The starting design was a 66-residue minibinder with three helices, set against a largely helical surface of adenylate kinase. Every structure and binding outcome described here came from computational prediction, and none was measured.

Target sequence: MNKQQLRLAICGTSRSGKDTFANVLEDKLVEMGFAEADKLAFADPLKQLYKNYFFYKEDKEKPRDAYVTIGNAMREVDEDVWINHLLIAADESWGEGNSILVTDVRYENEAKVLMDKFGFILVKVDADGLIRKQRAESLGESLDLNNSGDAEVGFIKEDLLVINNGEDDLKQMERYAEIAINMAQEVANG

Starting binder: MADLLSPDDRDKLKESLKALLRAAAKSYADAAKSRDKKGFKRAFSQIGAVFQVAYENGFSIEEITR

Co-folded model of the target and the binder:
């Protein structure tokens, strides 16, 4: 008996709790009797290319700058390169019977292709800027709200908005995850 | 360091790596558009190999992607 496969995607600002929500959503899919999600990220090929370049050495700079540099260089060749990479990976995983969860949508064109062309339900996870900055500082990081790269997420029109201003409330996240899954099922059922 | 090459030979290698990267990147993008999974994976491996050679010869990411 084949479990129904669903398509969901997550975008979110830095330190909004989007990774916690992704884990909750993944678990909730299985609990509700849907096919287990394969988590895919736009960043995955960038991480692989970065590893090939820094094969052995410890990297003292944050990898994010390297990922942005590599990502942009490839976009100059083909602006859709990373979208097409993700779609091939998603098609392969879908053929294996998995649900698909894209965890790191960042740009409006990524969101539009996933939602409009492939019927993904997009969840945006966000929190107030001050709260996100406080969370970063508690982890020993700095978060520049004006230069964090999160402005692009603000241009994305989502299907479901999750505001996570408090402590991560797993019960609340579970309720949002169920809503997102029900929305994805409605799309899948036509 | 990667000082075994003359400055002229190093410049030639750099331009070769840039050309190889662009060709592999185009093959990668084309294979992705046509759903050629075999060509897609091969082209991605070629991109990775260019980055590895660049590292081994002391080129920065910026030098070969510009």
């Amino acid at each position: 008996m084949n479990k129904q496969q669903l398509r969901l995607a997550i975008c979110g600002t830095s330190r909004s709790g989007k990774d916690t929500f992704a884990n909750v959503l993944e678990d909730k899919l299985v609990e509700m009797g849907f096919a287990e999600a394969d988590k895919l990220a736009f960043a995955d090929p960038l991480k692989q290319l970065y590893k090939n370049y820094f094969f052995y050495k410890e990297d003292k700079e944050k990898p994010r700058d390297a990922y942005v540099t590599i990502g942009n260089a490839m976009r100059e060749v083909d602006e859709d390169v990373w979208i097409n990479h993700l779609l091939i990976a998603a098609d392969e995983s879908w053929g294996e019977g998995n649900s698909i969860l894209v965890t790191d949508v960042r740009y409006e064109n990524e969101a539009k292709v996933l939602m409009d062309k492939f019927g993904f339900i997009l969840v945006k996870v966000d929190a107030d800027g001050l709260i996100r900055k406080q969370r970063a500082e508690s982890l020993g990081e700095s978060l520049d709200l004006n230069n964090s790269g999160d402005a692009e997420v603000g241009f994305i029109k989502e299907d479901l908005l999750v505001i996570n201003n408090g402590e991560d409330d797993l019960k609340q996240m579970e309720r949002y995850a169920e809503i997102a899954i029900n929305m994805a099922q409605e799309v899948a059922n036509g | 360091m990667a000082d075994l090459l003359s400055p002229d030979d190093r410049d030639k290698l750099k331009e070769s790596l840039k050309a190889l990267l662009r060709a592999a990147a185009k093959s990668y993008a084309d294979a992705a558009k046509s759903r050629d999974k075999k060509g897609f994976k091969r082209a991605f491996s070629q991109i990775g190999a260019v980055f590895q050679v660049a590292y081994e010869n002391g080129f920065s990411i910026e030098e070969i992607t510009r």

On binder helix 1, Ala25 and Tyr28 lay against target Met74, and Lys33 formed a salt bridge with target Asp78. Helix 2 set Phe40 against target His85 and Ile88, and ran Phe44, Ile47 and Phe51 along a hydrophobic patch around target Leu49. Helix 3 covered target Thr69, Ile70 and Ala73.

With p.Tyr28Asn included, the binder was predicted to fall far short of the starting design. The tyrosine had touched target Met74, Val81 and His85 and hydrogen-bonded to that histidine. The variant could not be placed reliably, so lost ring packing was only a possible cause in this background.

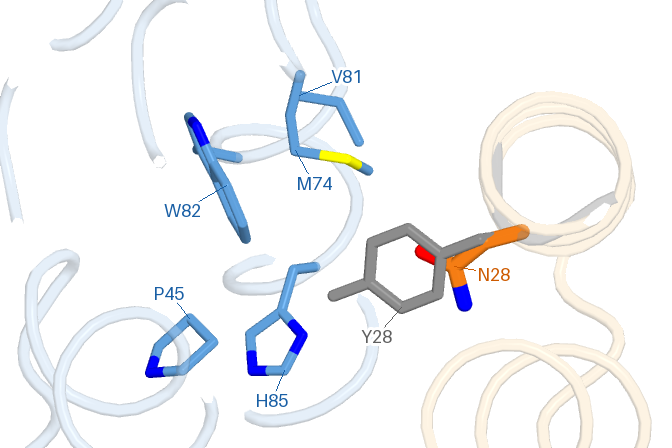
Binder p.Tyr28Asn laid onto the earlier pose near target Met74, Val81 and His85, with the old side chain gray, the new one orange and target residues blue. Dashes in these pictures mark polar contacts in a single prediction; only those that persist from model to model count as bonds in the text.

Here is what p.Phe51Arg did to the binder: it sharply lowered predicted affinity. The phenylalanine had nestled among target Leu49, Tyr53 and Ile70. No trustworthy pose emerged for arginine, whose charge probably suited this oily patch poorly.

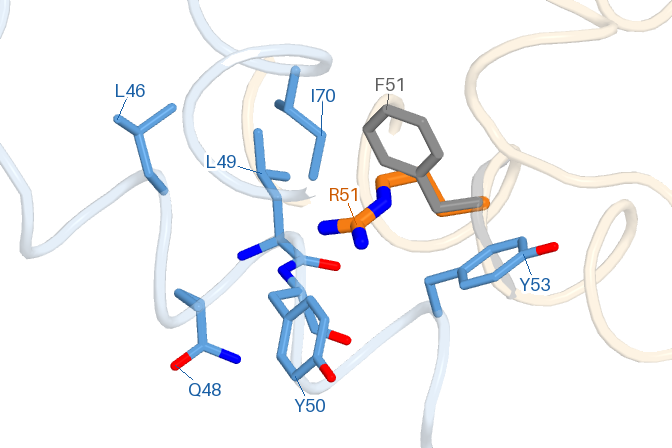
Binder p.Phe51Arg laid onto the earlier pose near target Leu49, Tyr53 and Ile70.

Checked in silico, p.Ala25Met looked like a large upgrade, and it became the best design so far. Alanine had touched target Met74 and Val77, whereas methionine lay on Ala73 and Met74. Its long, flexible side chain plausibly fitted that helix more closely. Elsewhere, binder Ile61 reached target Ala66, while the losses included binder Lys41's salt bridge to target Glu92.

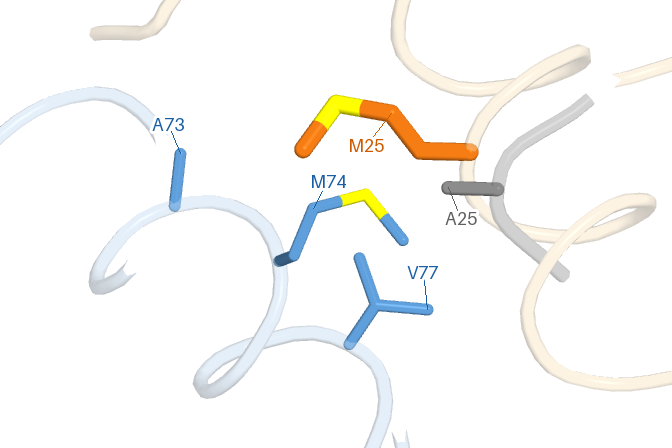
Binder p.Ala25Met beside target Ala73, Met74 and Val77.

Modelled binding after p.Phe59Ile was reduced relative to the Met25 design. In the binder's loop, Phe59 had hydrogen-bonded through its backbone to target Tyr53, but isoleucine kept no stable contact. A side chain branching so near the backbone may have altered the loop's shape.

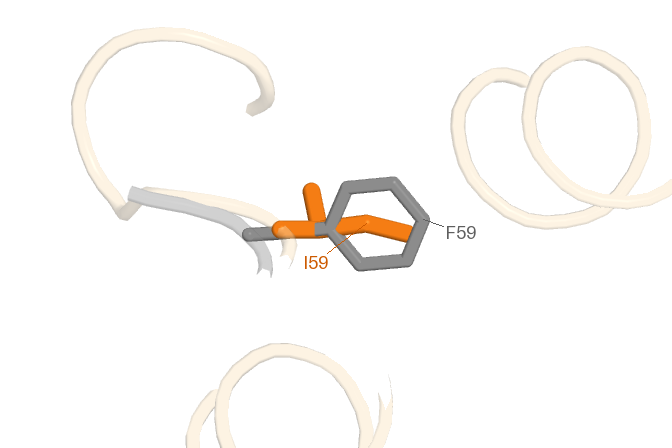
Binder p.Phe59Ile, with no target residue near enough to draw.

The next change was p.Met25Leu, and the binder's predicted hold became far looser. Methionine's fit on target Ala73 and Met74 gave way to an uncertain pose. Since leucine is also hydrophobic, shape and reach seemed to matter here. Met25 stayed.

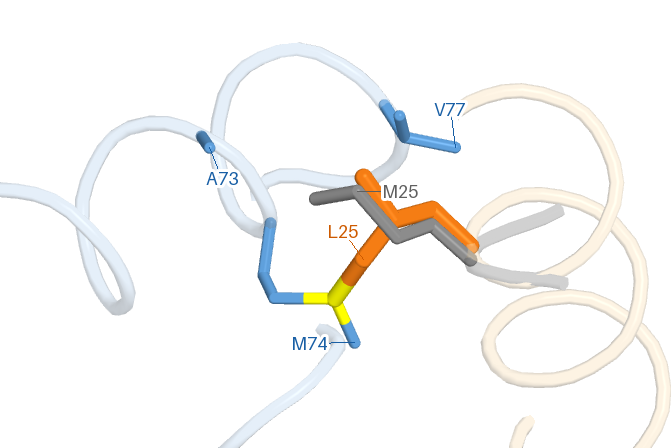
Binder p.Met25Leu beside target Ala73, Met74 and Val77.

For p.Phe51Trp, the computed call was worse than the best design so far. Tryptophan kept target Leu49 and Ile70 but traded Tyr53 for Phe54. Binder Arg22 gained polar contacts with target Ala73 and Glu76, yet binder Ile61 left target Ala66 and Thr69. The larger ring may have disturbed the seating of helix 3.

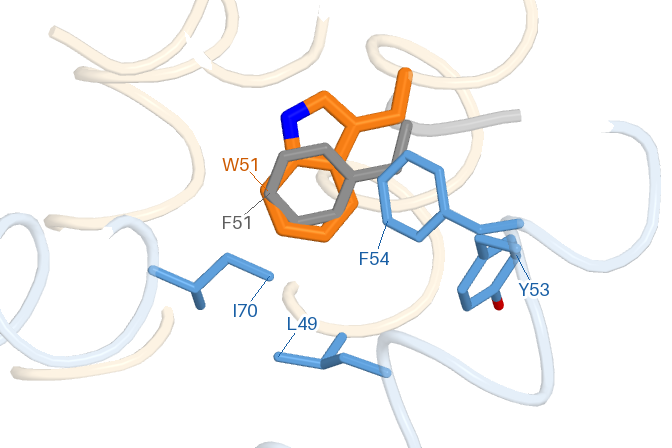
Binder p.Phe51Trp among target Leu49, Tyr53, Phe54 and Ile70.

With p.Tyr55Val included, the binder was expected to track the best design so far closely. On helix 2, tyrosine had touched target Tyr53 and Phe54. Valine kept only Phe54, while binder Lys26 gained target Val77. The ring appeared dispensable, but the replacement was not carried forward.

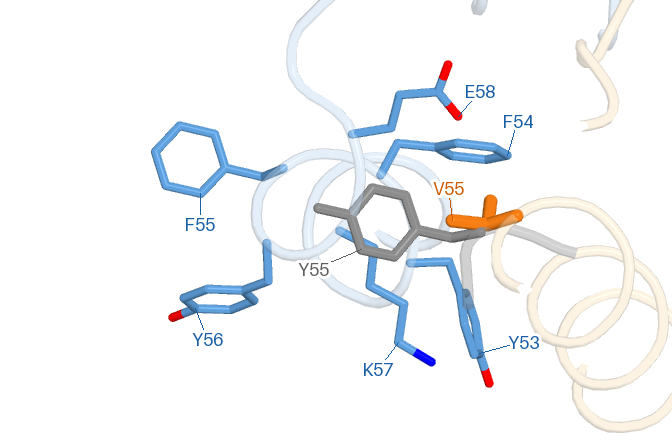
Binder p.Tyr55Val near target Tyr53, Phe54 and Tyr56.

Here is what p.Tyr28Asn and p.Arg66Met did together: they raised predicted affinity, and both joined Met25 in the best design so far. Asn28 gave up the tyrosine's packing on target Val81 and Trp82 but retained Met74 and the hydrogen bond to His85. Binder Lys26, Phe44 and Ile47 gained target Val77, His85 and Met74, respectively. At the binder's tail, neither Arg66 nor Met66 held a lasting contact. Asn28 had fared badly in the starting design, so context evidently mattered, although no variant separated the influence of Met25 from that of Met66.

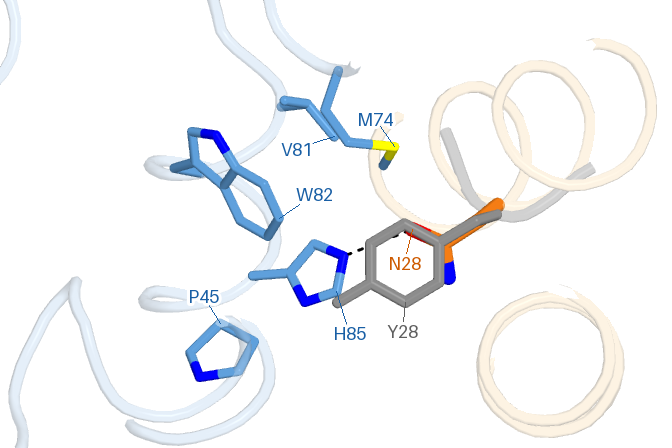
Binder p.Tyr28Asn near target Met74, Val81, Trp82 and His85.

Checked in silico, p.Lys33Ser with p.Phe51Thr looked like a severe downgrade. Lysine had paired with target Asp78, and phenylalanine had covered target Leu49, Tyr53 and Ile70. The shorter, polar side chains yielded no dependable pose, and either replacement or both could have been responsible.

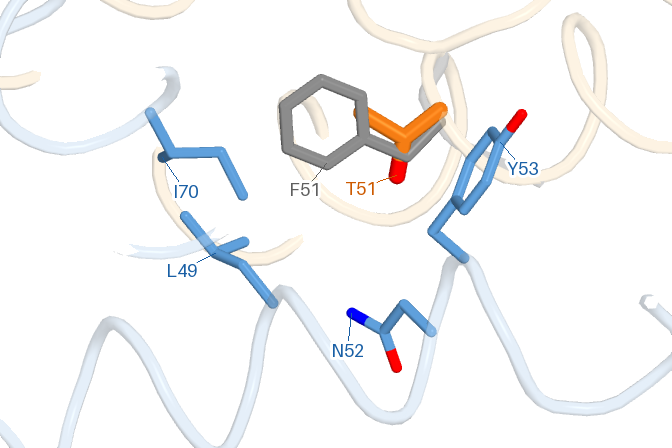
Binder p.Phe51Thr laid onto the earlier pose near target Leu49, Tyr53 and Ile70.

Predicted binding after p.Phe40Asp was greatly reduced. The ring had rested on target His85 and Ile88, whereas aspartate found no consistent partner. The binder shifted, losing links that included its Lys37 salt bridge to target Asp91. A carboxylate was probably a poor substitute for nonpolar packing, especially near an acidic stretch of the target.

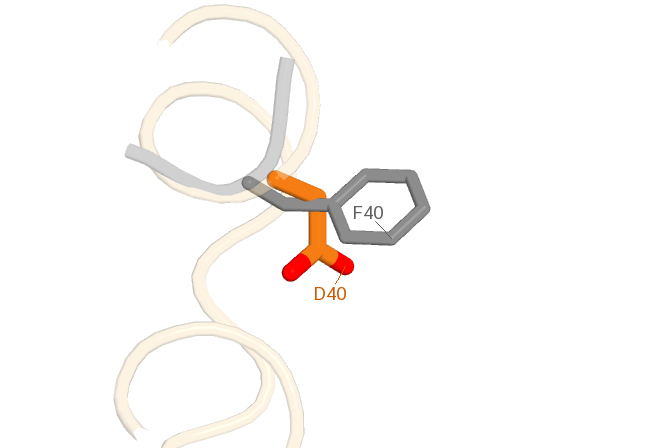
Binder p.Phe40Asp, with the old binder laid onto the new pose and no target residue near enough to draw.

The change to p.Phe51Leu made the modelled hold far looser. Leucine touched only target Phe54 in place of Leu49, Tyr53 and Ile70, and binder Ile47 also lost target Leu49. Hydrophobicity alone apparently could not replace the broad, flat ring.

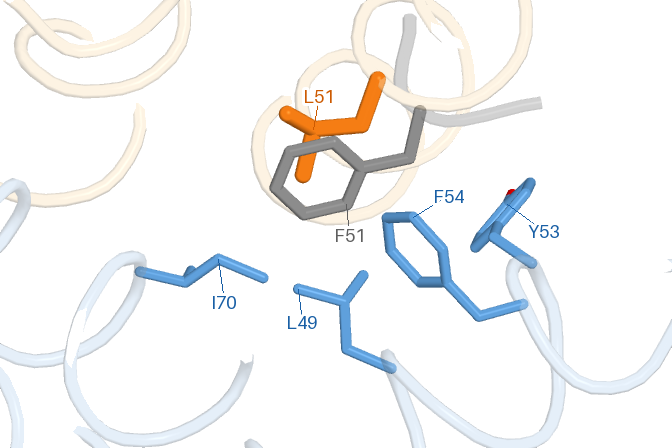
Binder p.Phe51Leu near target Leu49, Tyr53, Phe54 and Ile70.

For p.Phe59Met, the predicted call was much worse. The loop had offered a backbone hydrogen bond to target Tyr53, and the variant had no convincing placement. Because methionine is unbranched, branching could not explain both results at this position. Phenylalanine may instead have supported the loop from within the binder.

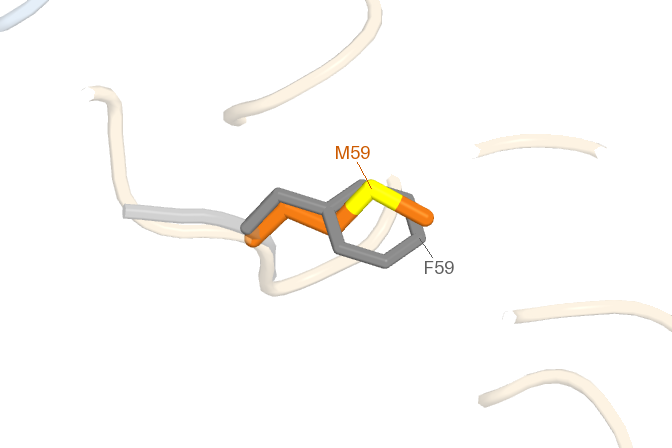
Binder p.Phe59Met laid onto the earlier pose, with no target residue near enough to draw.

With p.Gln52Met included, the binder was expected to underperform the best design so far by a wide margin. This helix 2 glutamine had only grazed target Asn52 and Tyr56, yet the variant's pose was unresolved. The contacts did not explain the result.

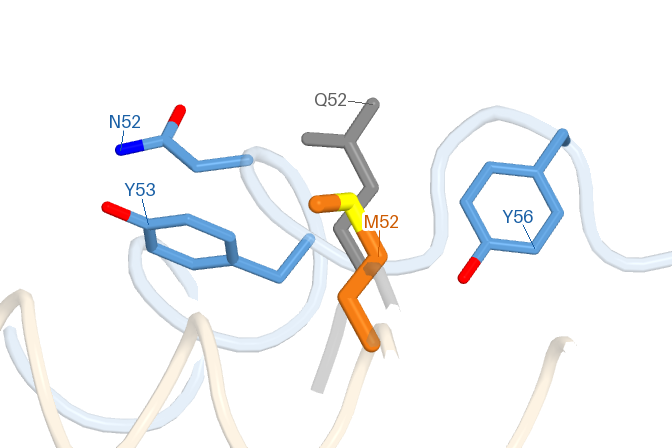
Binder p.Gln52Met near target Asn52, Tyr53 and Tyr56.

Here is what p.Lys37Arg did: it lowered computed affinity steeply. On helix 2, lysine had formed a salt bridge with target Asp91, whereas arginine paired with Glu92. Keeping the charge was not enough, though the switch of partner did not by itself explain so large a drop.

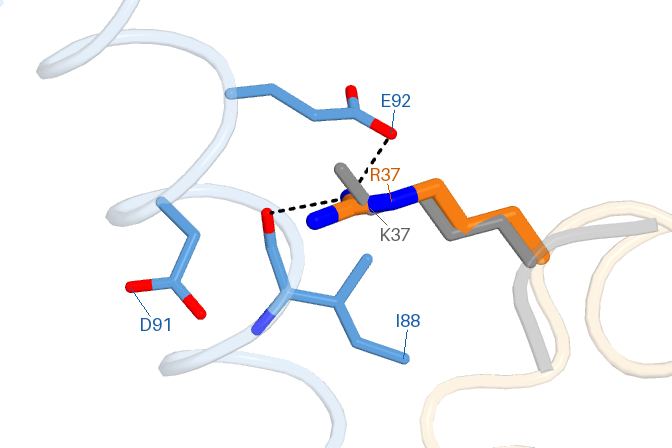
Binder p.Lys37Arg near target Ile88, Asp91 and Glu92.

Checked in silico, p.Lys33Tyr with p.Ile61Met looked like a downgrade. Tyr33 lost the salt bridge to target Asp78 and merely brushed Asn84. On helix 3, Met61 kept target Ile70 but exchanged Tyr53 and Thr69 for Phe54, Phe55 and Ala66, while binder Phe51 lost target Leu49. The cost could have come from the missing charge pair, the rearranged packing or both.

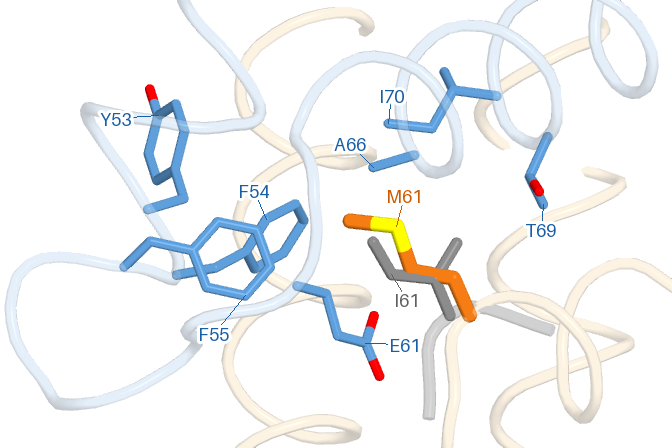
Binder p.Ile61Met near target Tyr53, Phe54, Phe55, Ala66, Thr69 and Ile70.

Predicted binding after p.Phe40Ile was improved, making this variant the best design so far. Isoleucine kept target His85 but released Ile88, which binder Arg35 picked up. Binder Ala29 and Ala32 gained target Asp78 and His85, respectively. The smaller nonpolar side chain may have let helix 1 settle closer, outweighing losses such as binder Lys37's salt bridge to target Asp91.

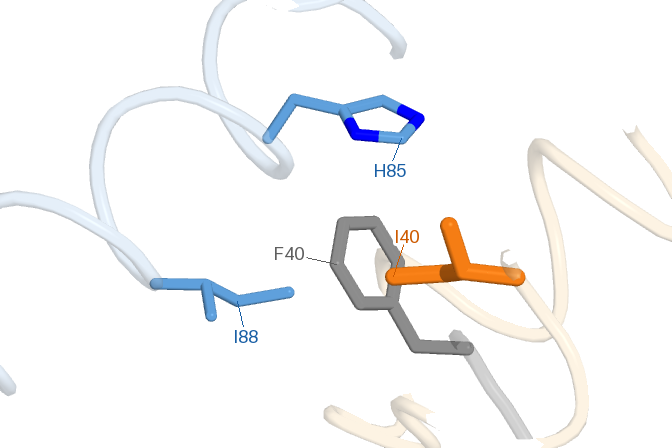
Binder p.Phe40Ile beside target His85 and Ile88.

With the change p.Ala32Val, the predicted hold was neither clearly tighter nor looser. On helix 1, valine added target Ile88 to alanine's contacts with Asn84 and His85, but binder Ile40 lost target His85. These effects may have cancelled, and Ala32 stayed.

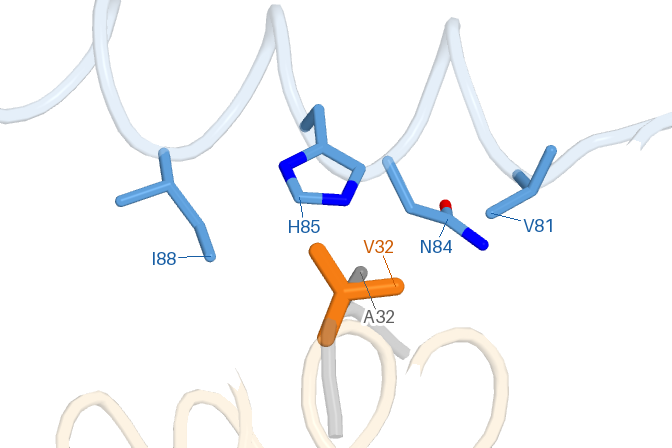
Binder p.Ala32Val near target Val81, Asn84, His85 and Ile88.

The best design overall carried p.Ala25Met, p.Tyr28Asn, p.Phe40Ile and p.Arg66Met. It had a confidently modelled interface and was predicted to bind far better than the start.

Final binder: MADLLSPDDRDKLKESLKALLRAAMKSNADAAKSRDKKGIKRAFSQIGAVFQVAYENGFSIEEITM

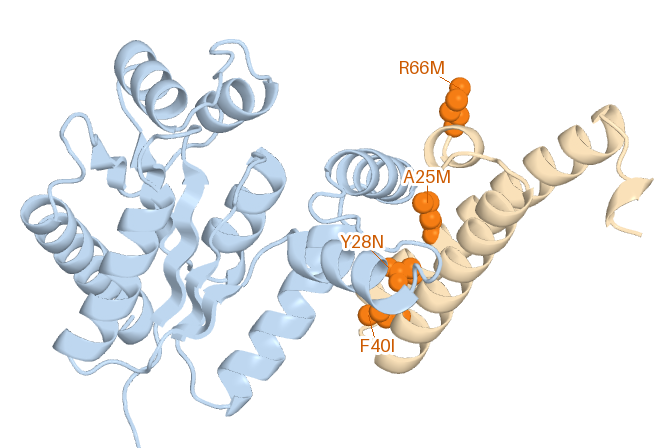
The final complex, with the target pale blue, the binder pale orange and side chains that differ from the start as orange spheres.

The predictions favored a binder with closely fitted nonpolar side chains. Methionine at position 25, against target Ala73 and Met74, beat alanine and leucine. Phenylalanine at 51, beside target Ile70, beat tryptophan, leucine and arginine. At 40, against target His85, isoleucine was preferred and aspartate strongly disfavored. Binder Phe44 and Ile47 covered target Leu49 but were never varied.

Around that core, the favored binder kept Lys33 and Lys37 facing target acids, with Asn28 hydrogen-bonded to target His85, a choice supported only alongside Met25 and Met66. Binder positions 32 and 55 tolerated valine. The predictions argued against arginine at 37 and against the replacements tried at binder Gln52 and Phe59, where sparse target contact did not mean freedom to change.